# Nanobody substitutions against the chaperone modulator CbpM

Target, CbpM from Actinomycetes: MTSRYLPVRRPRRLLSQEEFARRSGVHPDLVRRFVALGLVRASRSGDGALWFAPGQLMSVARIERLRSGLSLNYAALGLVVELLDRIQALEIALHRQQRAALNRIEPSRTERHDTDGVRSL

Starting nanobody, numbered sequentially along the chain: EVQLVESGGGLVQPGGSLRLSCAASGYTYSIILMGWYRQAPGKGREFVAAITRGGRTAYADSVKGRFTISRDNSKNTVYLQMNSLRAEDTAVYYCAALVWTPGVTQYWGQGTQVTVSS

This is the structural model for those sequences.
Amino acid sequence: MTSRYLPVRRPRRLLSQEEFARRSGVHPDLVRRFVALGLVRASRSGDGALWFAPGQLMSVARIERLRSGLSLNYAALGLVVELLDRIQALEIALHRQQRAALNRIEPSRTERHDTDGVRSL
Amino acid sequence: EVQLVESGGGLVQPGGSLRLSCAASGYTYSIILMGWYRQAPGKGREFVAAITRGGRTAYADSVKGRFTISRDNSKNTVYLQMNSLRAEDTAVYYCAALVWTPGVTQYWGQGTQVTVSS
Repeated sequence: MTSRYLPVRRPRRLLSQEEFARRSGVHPDLVRRFVALGLVRASRSGDGALWFAPGQLMSVARIERLRSGLSLNYAALGLVVELLDRIQALEIALHRQQRAALNRIEPSRTERHDTDGVRSL
Repeated sequence: EVQLVESGGGLVQPGGSLRLSCAASGYTYSIILMGWYRQAPGKGREFVAAITRGGRTAYADSVKGRFTISRDNSKNTVYLQMNSLRAEDTAVYYCAALVWTPGVTQYWGQGTQVTVSS
């Protein structure tokens, strides 16, 4: 079968607009609108074609859950998703800041760090 | 908690105008989006318009060009200016606020009736 390694420059296989539409269950024109509204991220090749990481299929599922739960159109969903993504990013940064502060105030005497095996390459 | 109070509904002739207001009170710092929905008798709730704290807006296609949502920066109040009203705009209009808690919660006003005589 052809699902083995493909000789692509990127580390992940990309889906065409038609493949992405089929797998996400939405029309290709709606996929293009999602990209224009910032709801789904796509890469553009030199001929203008759109290519999608498979992980973006989860973004479509999220869009449909929010649309149904909040009864919003796709333009309003663009505003909501942007705000929620920003809040999530700030919460992650805050949690890192809080953890660093706790380590300064109450450092562990016995804690050893297996530091940076991966990070310091 | 967030409370929302609508006002400005009424009876108007086709082609006329109305301005709805919605005042928010309570823990309003957590509101990320305010807007309007409407529900005609026997139909489901329909999105009309929304505005962010920063002033970005979105509209349902059916009201674009006729309705304008705005906010008063000195108050927690949003407005819906409805122009060129049509019979199909007849509905109860609900103010809604999308509030960030861990997760999102949507709060509703009690609604205000808009009737466009046909």

All structures and outcomes here were computed, and none was measured in an experiment.

## Step 1

Changing the nanobody's isoleucine 32 to methionine and tryptophan 100 to phenylalanine was predicted to be tolerated, with no clear gain. In CDR1, Met32 settled against target Leu83 and Leu84, which isoleucine had only grazed. In CDR3, Phe100 kept tryptophan's contacts with target Leu84 and Ile87 but, lacking a ring NH, lost the hydrogen bond to Glu91. Gain and loss may have cancelled. The starting design remained the baseline.

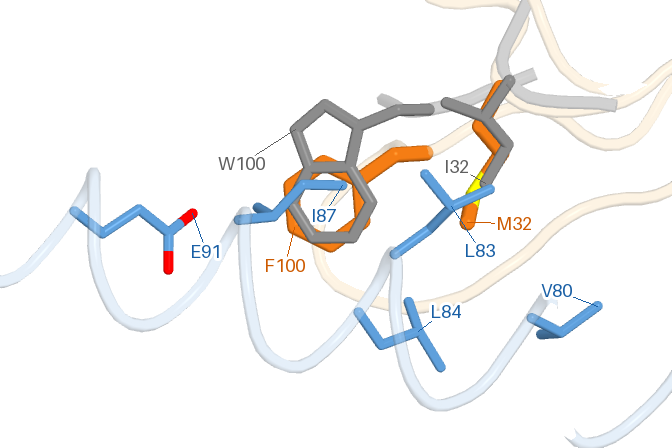
Isoleucine 32 to methionine and tryptophan 100 to phenylalanine near target Val80, Leu83, Leu84, Ile87 and Glu91, with old side chains gray, new ones orange and target residues blue. Here and below, any dashes link polar atoms that lie close in one sampled model; some don't hold up in repeat predictions, and the text doesn't count them.

## Step 2

Isoleucine 32 to leucine, paired with arginine 56 to tyrosine, was predicted to be very damaging and was dropped. No reliable complex emerged. In the baseline, CDR2's Arg56 lay against target Leu79 and formed a salt bridge with Glu82. Neutral tyrosine cannot supply that charge pairing, a plausible cost, although Leu32 may also have contributed.

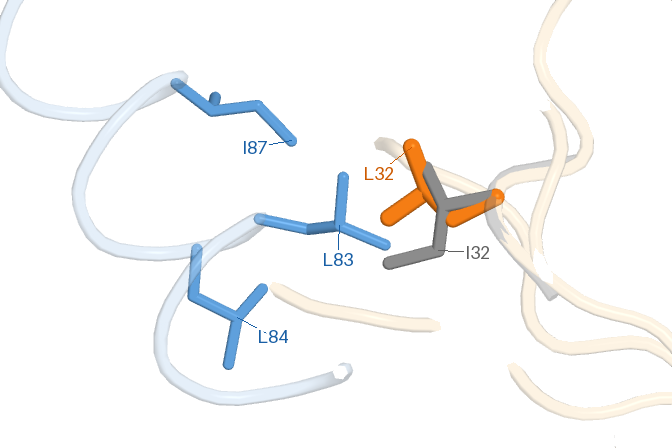
Isoleucine 32 to leucine, overlaid on the baseline pose beside target Leu83, Leu84 and Ile87.

## Step 3

Substituting alanine 58 to arginine and glutamine 106 to leucine was computed to be strongly unfavorable. The variant could not be placed with confidence and was discarded. CDR2's Ala58 had nestled against target Ala75, Ala76 and Leu79, where a long, charged side chain probably had little room. CDR3's Gln106 had only brushed target Gly69 and Leu70.

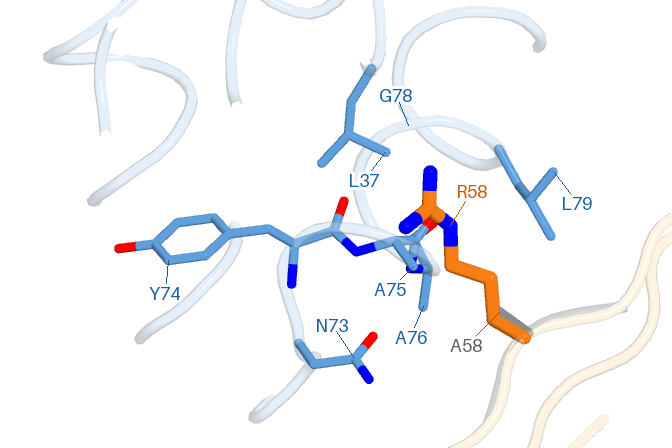
Alanine 58 to arginine, overlaid on the baseline pose among target Leu37, Asn73, Tyr74, Ala75, Ala76, Gly78 and Leu79.

## Step 4

Leucine 33 to tyrosine and valine 104 to threonine together were predicted to weaken binding sharply, leaving the baseline unchanged. CDR1's Leu33 had lightly touched target Val80, and CDR3's Val104 had rested on target Leu84. Both substitutions brought hydroxyl groups toward a nonpolar surface, and tyrosine added bulk, but without a dependable pose the cause stayed uncertain.

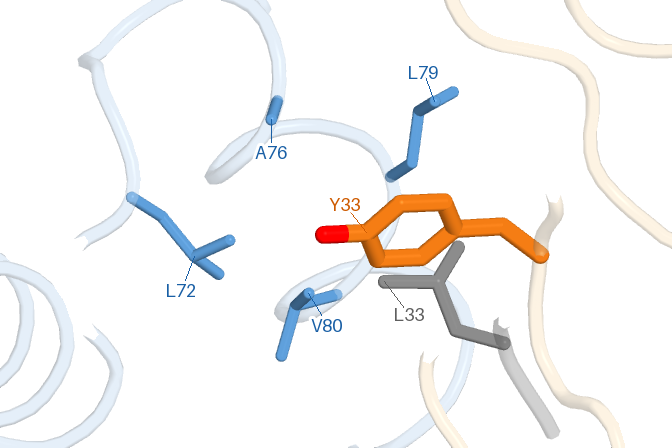
Leucine 33 to tyrosine near target Leu72, Ala76, Leu79 and Val80.

## Step 5

The variant with threonine 57 to tyrosine and glutamine 106 to arginine was superior by the score and became the baseline. Where glutamine had made only glancing contact, Arg106 hydrogen-bonded to the backbone of target Gly69 and Leu70 and lay against Leu70. Arginine's long reach and donor-rich tip suit the exposed carbonyls at a helix end.

CDR2's Tyr57, like threonine, hardly met target Leu79, and the nanobody's Leu98 lost contact with target Val80. Arg106 therefore seemed the likelier source of the gain, though it was not tested alone.

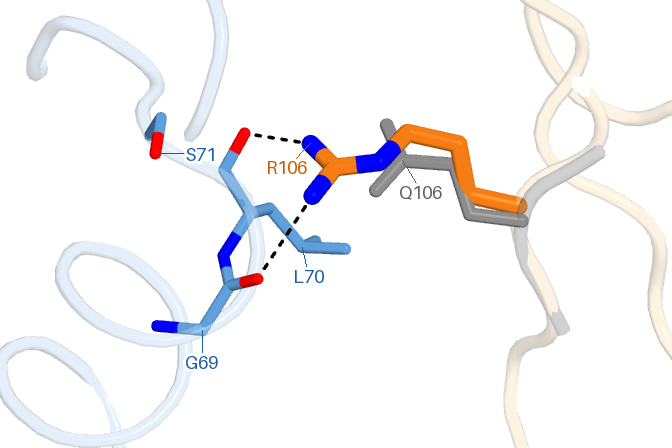
Glutamine 106 to arginine beside target Gly69, Leu70 and Ser71.

## Step 6

Alanine 58 to valine with tyrosine 59 to methionine was predicted to diminish binding greatly and was rejected. Val58 still met target Ala75 and Ala76, but the backbone hydrogen bond from CDR2 position 59 to target Asn73 disappeared. Since methionine has the same backbone groups as tyrosine, the segment may have shifted, perhaps pushed by valine's extra bulk. Contacts gained between nanobody Leu98 and target Val80, and nanobody Trp100 and target Glu91, did not compensate.

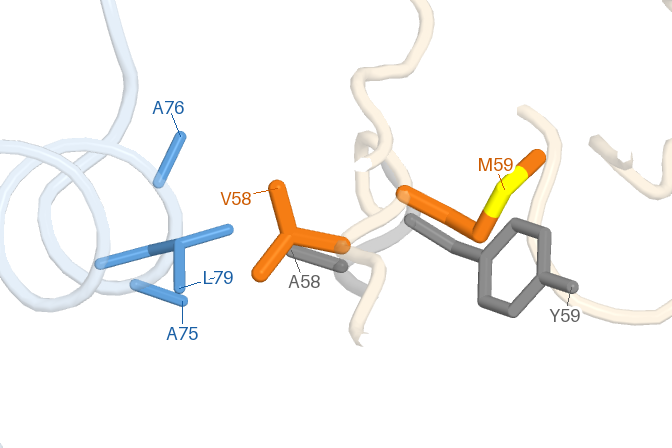
Alanine 58 to valine and tyrosine 59 to methionine near target Ala75, Ala76 and Leu79.

## Step 7

Tyrosine 57 to valine plus leucine 98 to tryptophan proved far inferior by the score and was not kept. The modelling gave no trustworthy arrangement. Tyr57 had been marginal to the interface, whereas CDR3's Leu98 had sat directly on target Leu70, so crowding by the large indole ring was the more natural explanation.

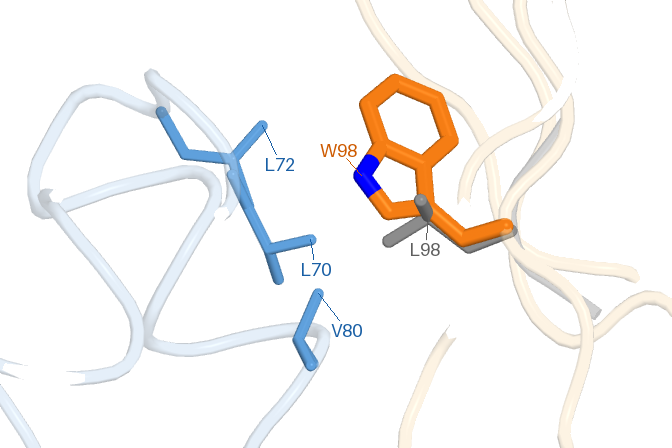
Leucine 98 to tryptophan near target Leu70, Leu72 and Val80.

## Step 8

Combining alanine 58 to isoleucine with tryptophan 100 to methionine was predicted to be severely damaging, and the baseline stood. No convincing pose was found. Branched isoleucine may have overfilled the space against target Ala75 and Ala76, consistent with the earlier enlargements at position 58. The effect of removing tryptophan's ring from target Leu84 and Ile87 could not be separated out.

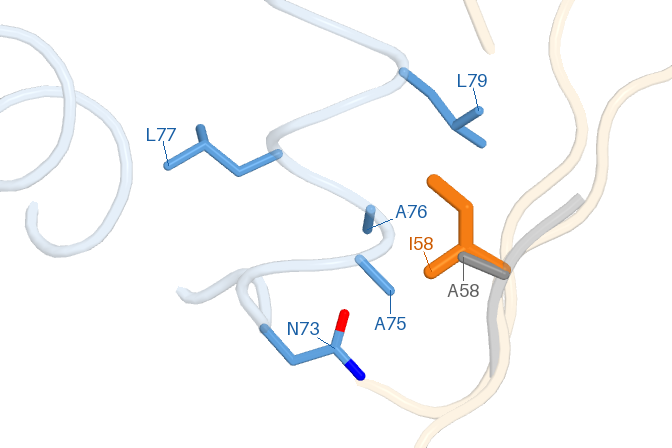
Alanine 58 to isoleucine, overlaid on the baseline pose near target Asn73, Ala75, Ala76, Leu77 and Leu79.

## Step 9

Leucine 98 to isoleucine together with tryptophan 100 to lysine was predicted to be advantageous, and both entered the baseline. Ile98 kept the contact with target Leu70 and added Leu72. Lys100 still lay along target Leu84 and Ile87, as the hydrocarbon stretch of a lysine can.

Elsewhere, the nanobody's Ile32 gained packing against target Leu84, Leu33 against Val80, and Val104 against Leu70. This suggested a closer fit across the hydrophobic face, although neither substitution could be credited individually.

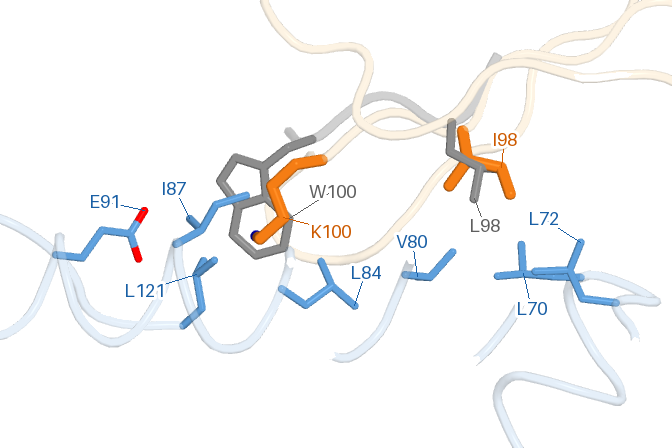
Leucine 98 to isoleucine and tryptophan 100 to lysine with target Leu70, Leu72, Val80, Leu84, Ile87, Glu91 and Leu121.

## Step 10

Arginine 56 to isoleucine and tyrosine 57 to phenylalanine were computed to be unfavorable as a pair and were set aside. Ile56 preserved the contact with target Leu79 but gave up the salt bridge to Glu82, while Phe57 stayed peripheral. The nanobody's Leu33 also slipped from target Val80. As in step 2, losing the positive charge was a plausible cost.

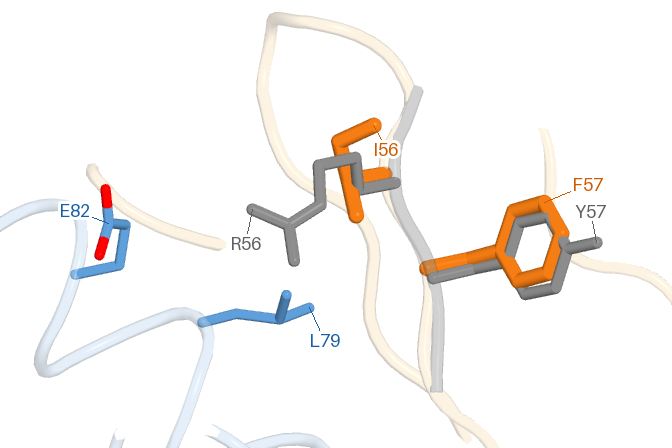
Arginine 56 to isoleucine and tyrosine 57 to phenylalanine beside target Leu79 and Glu82.

## Step 11

The substitutions alanine 58 to asparagine and proline 102 to arginine were predicted to weaken binding and were not retained. Asn58 stayed against target Ala75 and Ala76 and added a hydrogen bond to the Ala75 backbone, but the nanobody's Ile98 lost target Leu72. CDR3 position 102 had no persistent target contact before or after. The new bond may not have repaid the cost of fitting a larger, polar group into a snug site.

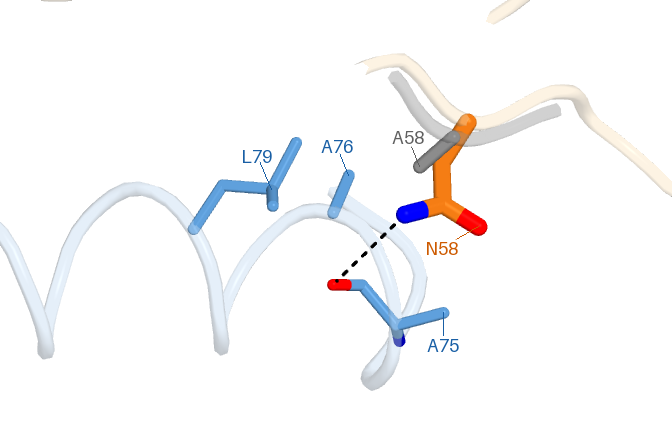
Alanine 58 to asparagine near target Ala75, Ala76 and Leu79.

## Step 12

With isoleucine 32 to arginine and tyrosine 57 to phenylalanine, predicted binding was greatly diminished, so the baseline held. The complex had no well-defined pose. Ile32 had been resting on target Leu84, and a charged group probably suited that nonpolar patch poorly. Phe57 had also appeared in the milder decline of step 10, which pointed tentatively to Arg32.

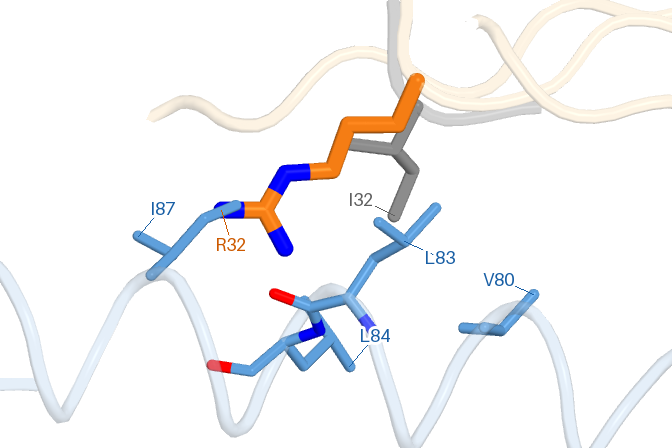
Isoleucine 32 to arginine, overlaid on the baseline pose near target Val80, Leu83, Leu84 and Ile87.

## Step 13

Threonine 52 to tryptophan, made alongside proline 102 to glycine, was computed to be highly unfavorable and was abandoned. No binding geometry could be assigned reliably. CDR2's compact Thr52 had fitted against target Leu79 and Leu83, where tryptophan may simply have been too large. Pro102 had made no lasting target contact.

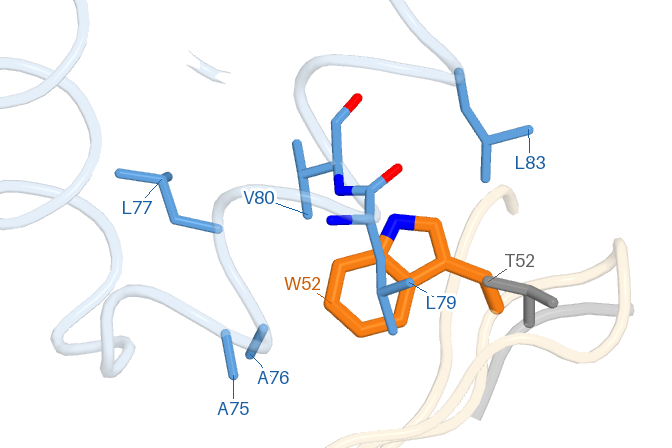
Threonine 52 to tryptophan, overlaid on the baseline pose among target Ala75, Ala76, Leu77, Leu79, Val80 and Leu83.

## Step 14

A variant carrying arginine 56 to lysine and valine 104 to tryptophan was inferior by the score and went no further. Lys56 maintained both the contact with target Leu79 and the salt bridge to Glu82. Trp104 kept target Leu70 and reached Leu66 and Gly69, but left Leu84, while the nanobody's Ile98 lost target Leu72. The ring apparently disturbed a fit that valine had allowed.

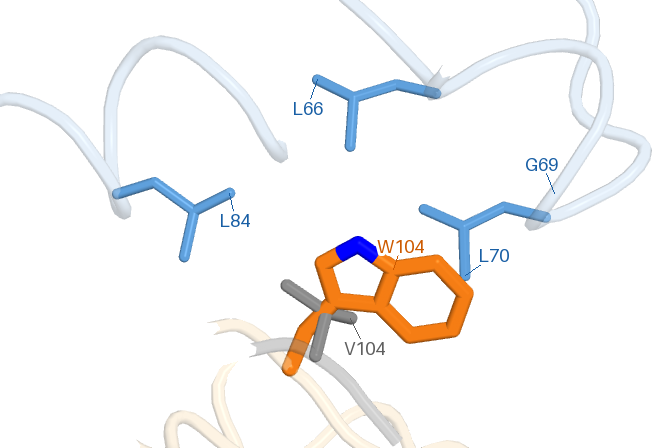
Valine 104 to tryptophan near target Leu66, Gly69, Leu70 and Leu84.

## Step 15

Tyrosine 57 to tryptophan and tyrosine 59 to histidine were predicted to be tolerated, without displacing the baseline. Trp57 merely skimmed target Leu79, as tyrosine had. His59 retained the backbone hydrogen bond to target Asn73, showing that the modelled bond did not require tyrosine itself.

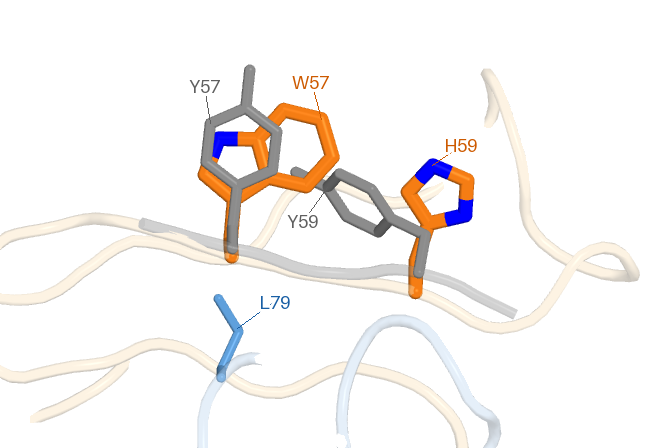
Tyrosine 57 to tryptophan and tyrosine 59 to histidine with target Leu79.

## Step 16

Changing threonine 101 to isoleucine and proline 102 to glycine was computed to be about neutral, and neither was adopted. These CDR3 positions had no stable hold on the target in either design. The tolerance of Gly102 here strengthened the inference that Trp52 had caused the decline in step 13.

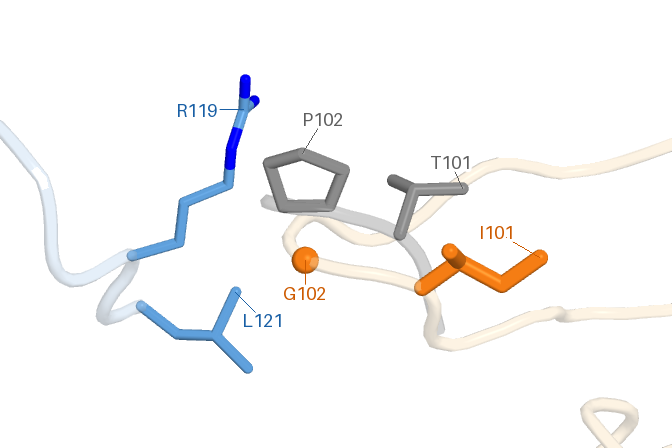
Threonine 101 to isoleucine and proline 102 to glycine with target Arg119 and Leu121.

## Step 17

Lysine 100 to methionine combined with arginine 106 to leucine was predicted to weaken binding substantially and was rejected. Met100 kept lysine's contacts with target Leu84 and Ile87. Leu106 still touched target Leu70 but could not hydrogen-bond to the Gly69 and Leu70 backbone, and the nanobody's Leu33 lost target Val80. The missing hydrogen bonds offered the clearest explanation, though a cost from Met100 could not be excluded.

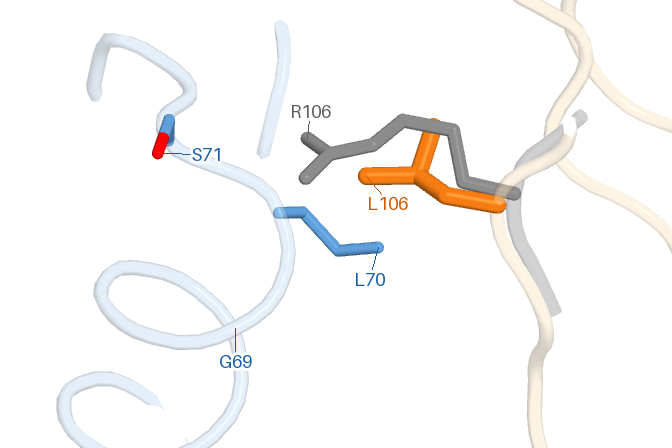
Arginine 106 to leucine beside target Gly69, Leu70 and Ser71.

## Step 18

Threonine 52 to tyrosine with arginine 106 to serine was predicted to be heavily damaging, and the baseline was kept. No credible pose resulted. Tyrosine, like tryptophan, may have crowded target Leu79 and Leu83, and serine was probably too short to reproduce arginine's bonds to target Gly69 and Leu70.

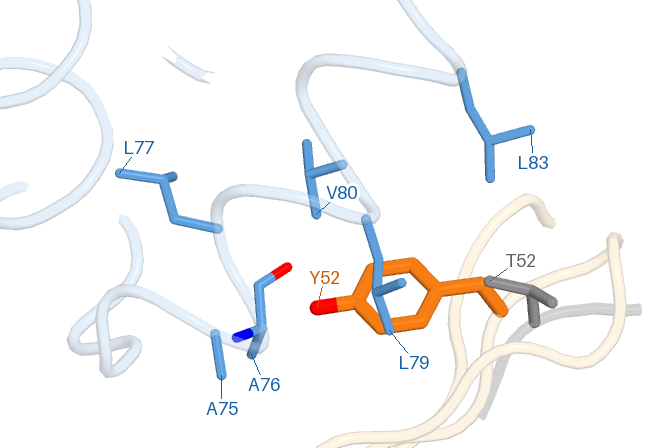
Threonine 52 to tyrosine, overlaid on the baseline pose among target Ala75, Ala76, Leu77, Leu79, Val80 and Leu83.

## Final design

The best design came from step 9 and carried threonine 57 to tyrosine, leucine 98 to isoleucine, tryptophan 100 to lysine and glutamine 106 to arginine. It was far superior to the start by the score, with moderate confidence in its predicted interface.

Final sequence: EVQLVESGGGLVQPGGSLRLSCAASGYTYSIILMGWYRQAPGKGREFVAAITRGGRYAYADSVKGRFTISRDNSKNTVYLQMNSLRAEDTAVYYCAAIVKTPGVTRYWGQGTQVTVSS

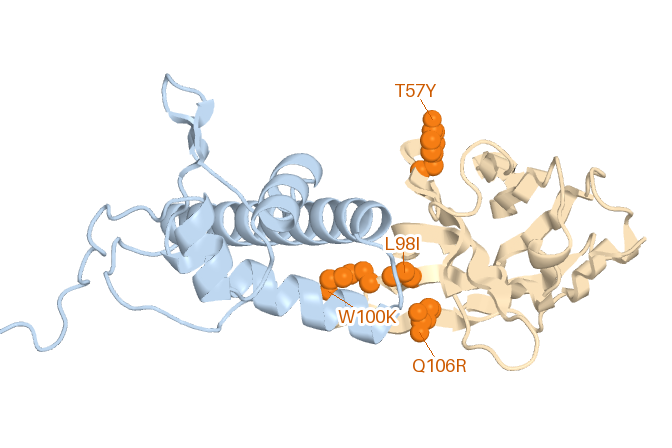
The whole final complex, with the target pale blue, the nanobody pale orange and side chains that differ from the start as orange spheres.

## What the predictions favor against CbpM

The predictions favored modestly sized nonpolar side chains against a leucine-rich target surface. The nanobody's Ile32, Leu33, Ile98 and Val104 together covered target Leu70, Leu72, Leu79, Val80 and Leu84. Position 100 lay on target Leu84 and Ile87 and did not need to be aromatic. In the framework, which was never varied, Phe47 met target Leu72, Asn73 and Ala76, while Tyr37 touched Ser71 and hydrogen-bonded to the Leu70 backbone.

Polar anchors complemented this packing. The models favored arginine at nanobody position 106 for the backbone of target Gly69 and Leu70, a positive charge at 56 for Glu82, and a backbone at 59 placed to bond with Asn73. Small residues suited position 52, against target Leu79 and Leu83, and position 58, against Ala75 and Ala76. Positions 57, 101 and 102 appeared more permissive.

Because substitutions came in pairs, the cautions remain inferences. The predictions argued against enlarging nanobody positions 52 or 58, placing bulky rings at 33, 98 or 104, putting arginine at 32, and giving up the polar anchors for hydrophobic contact alone.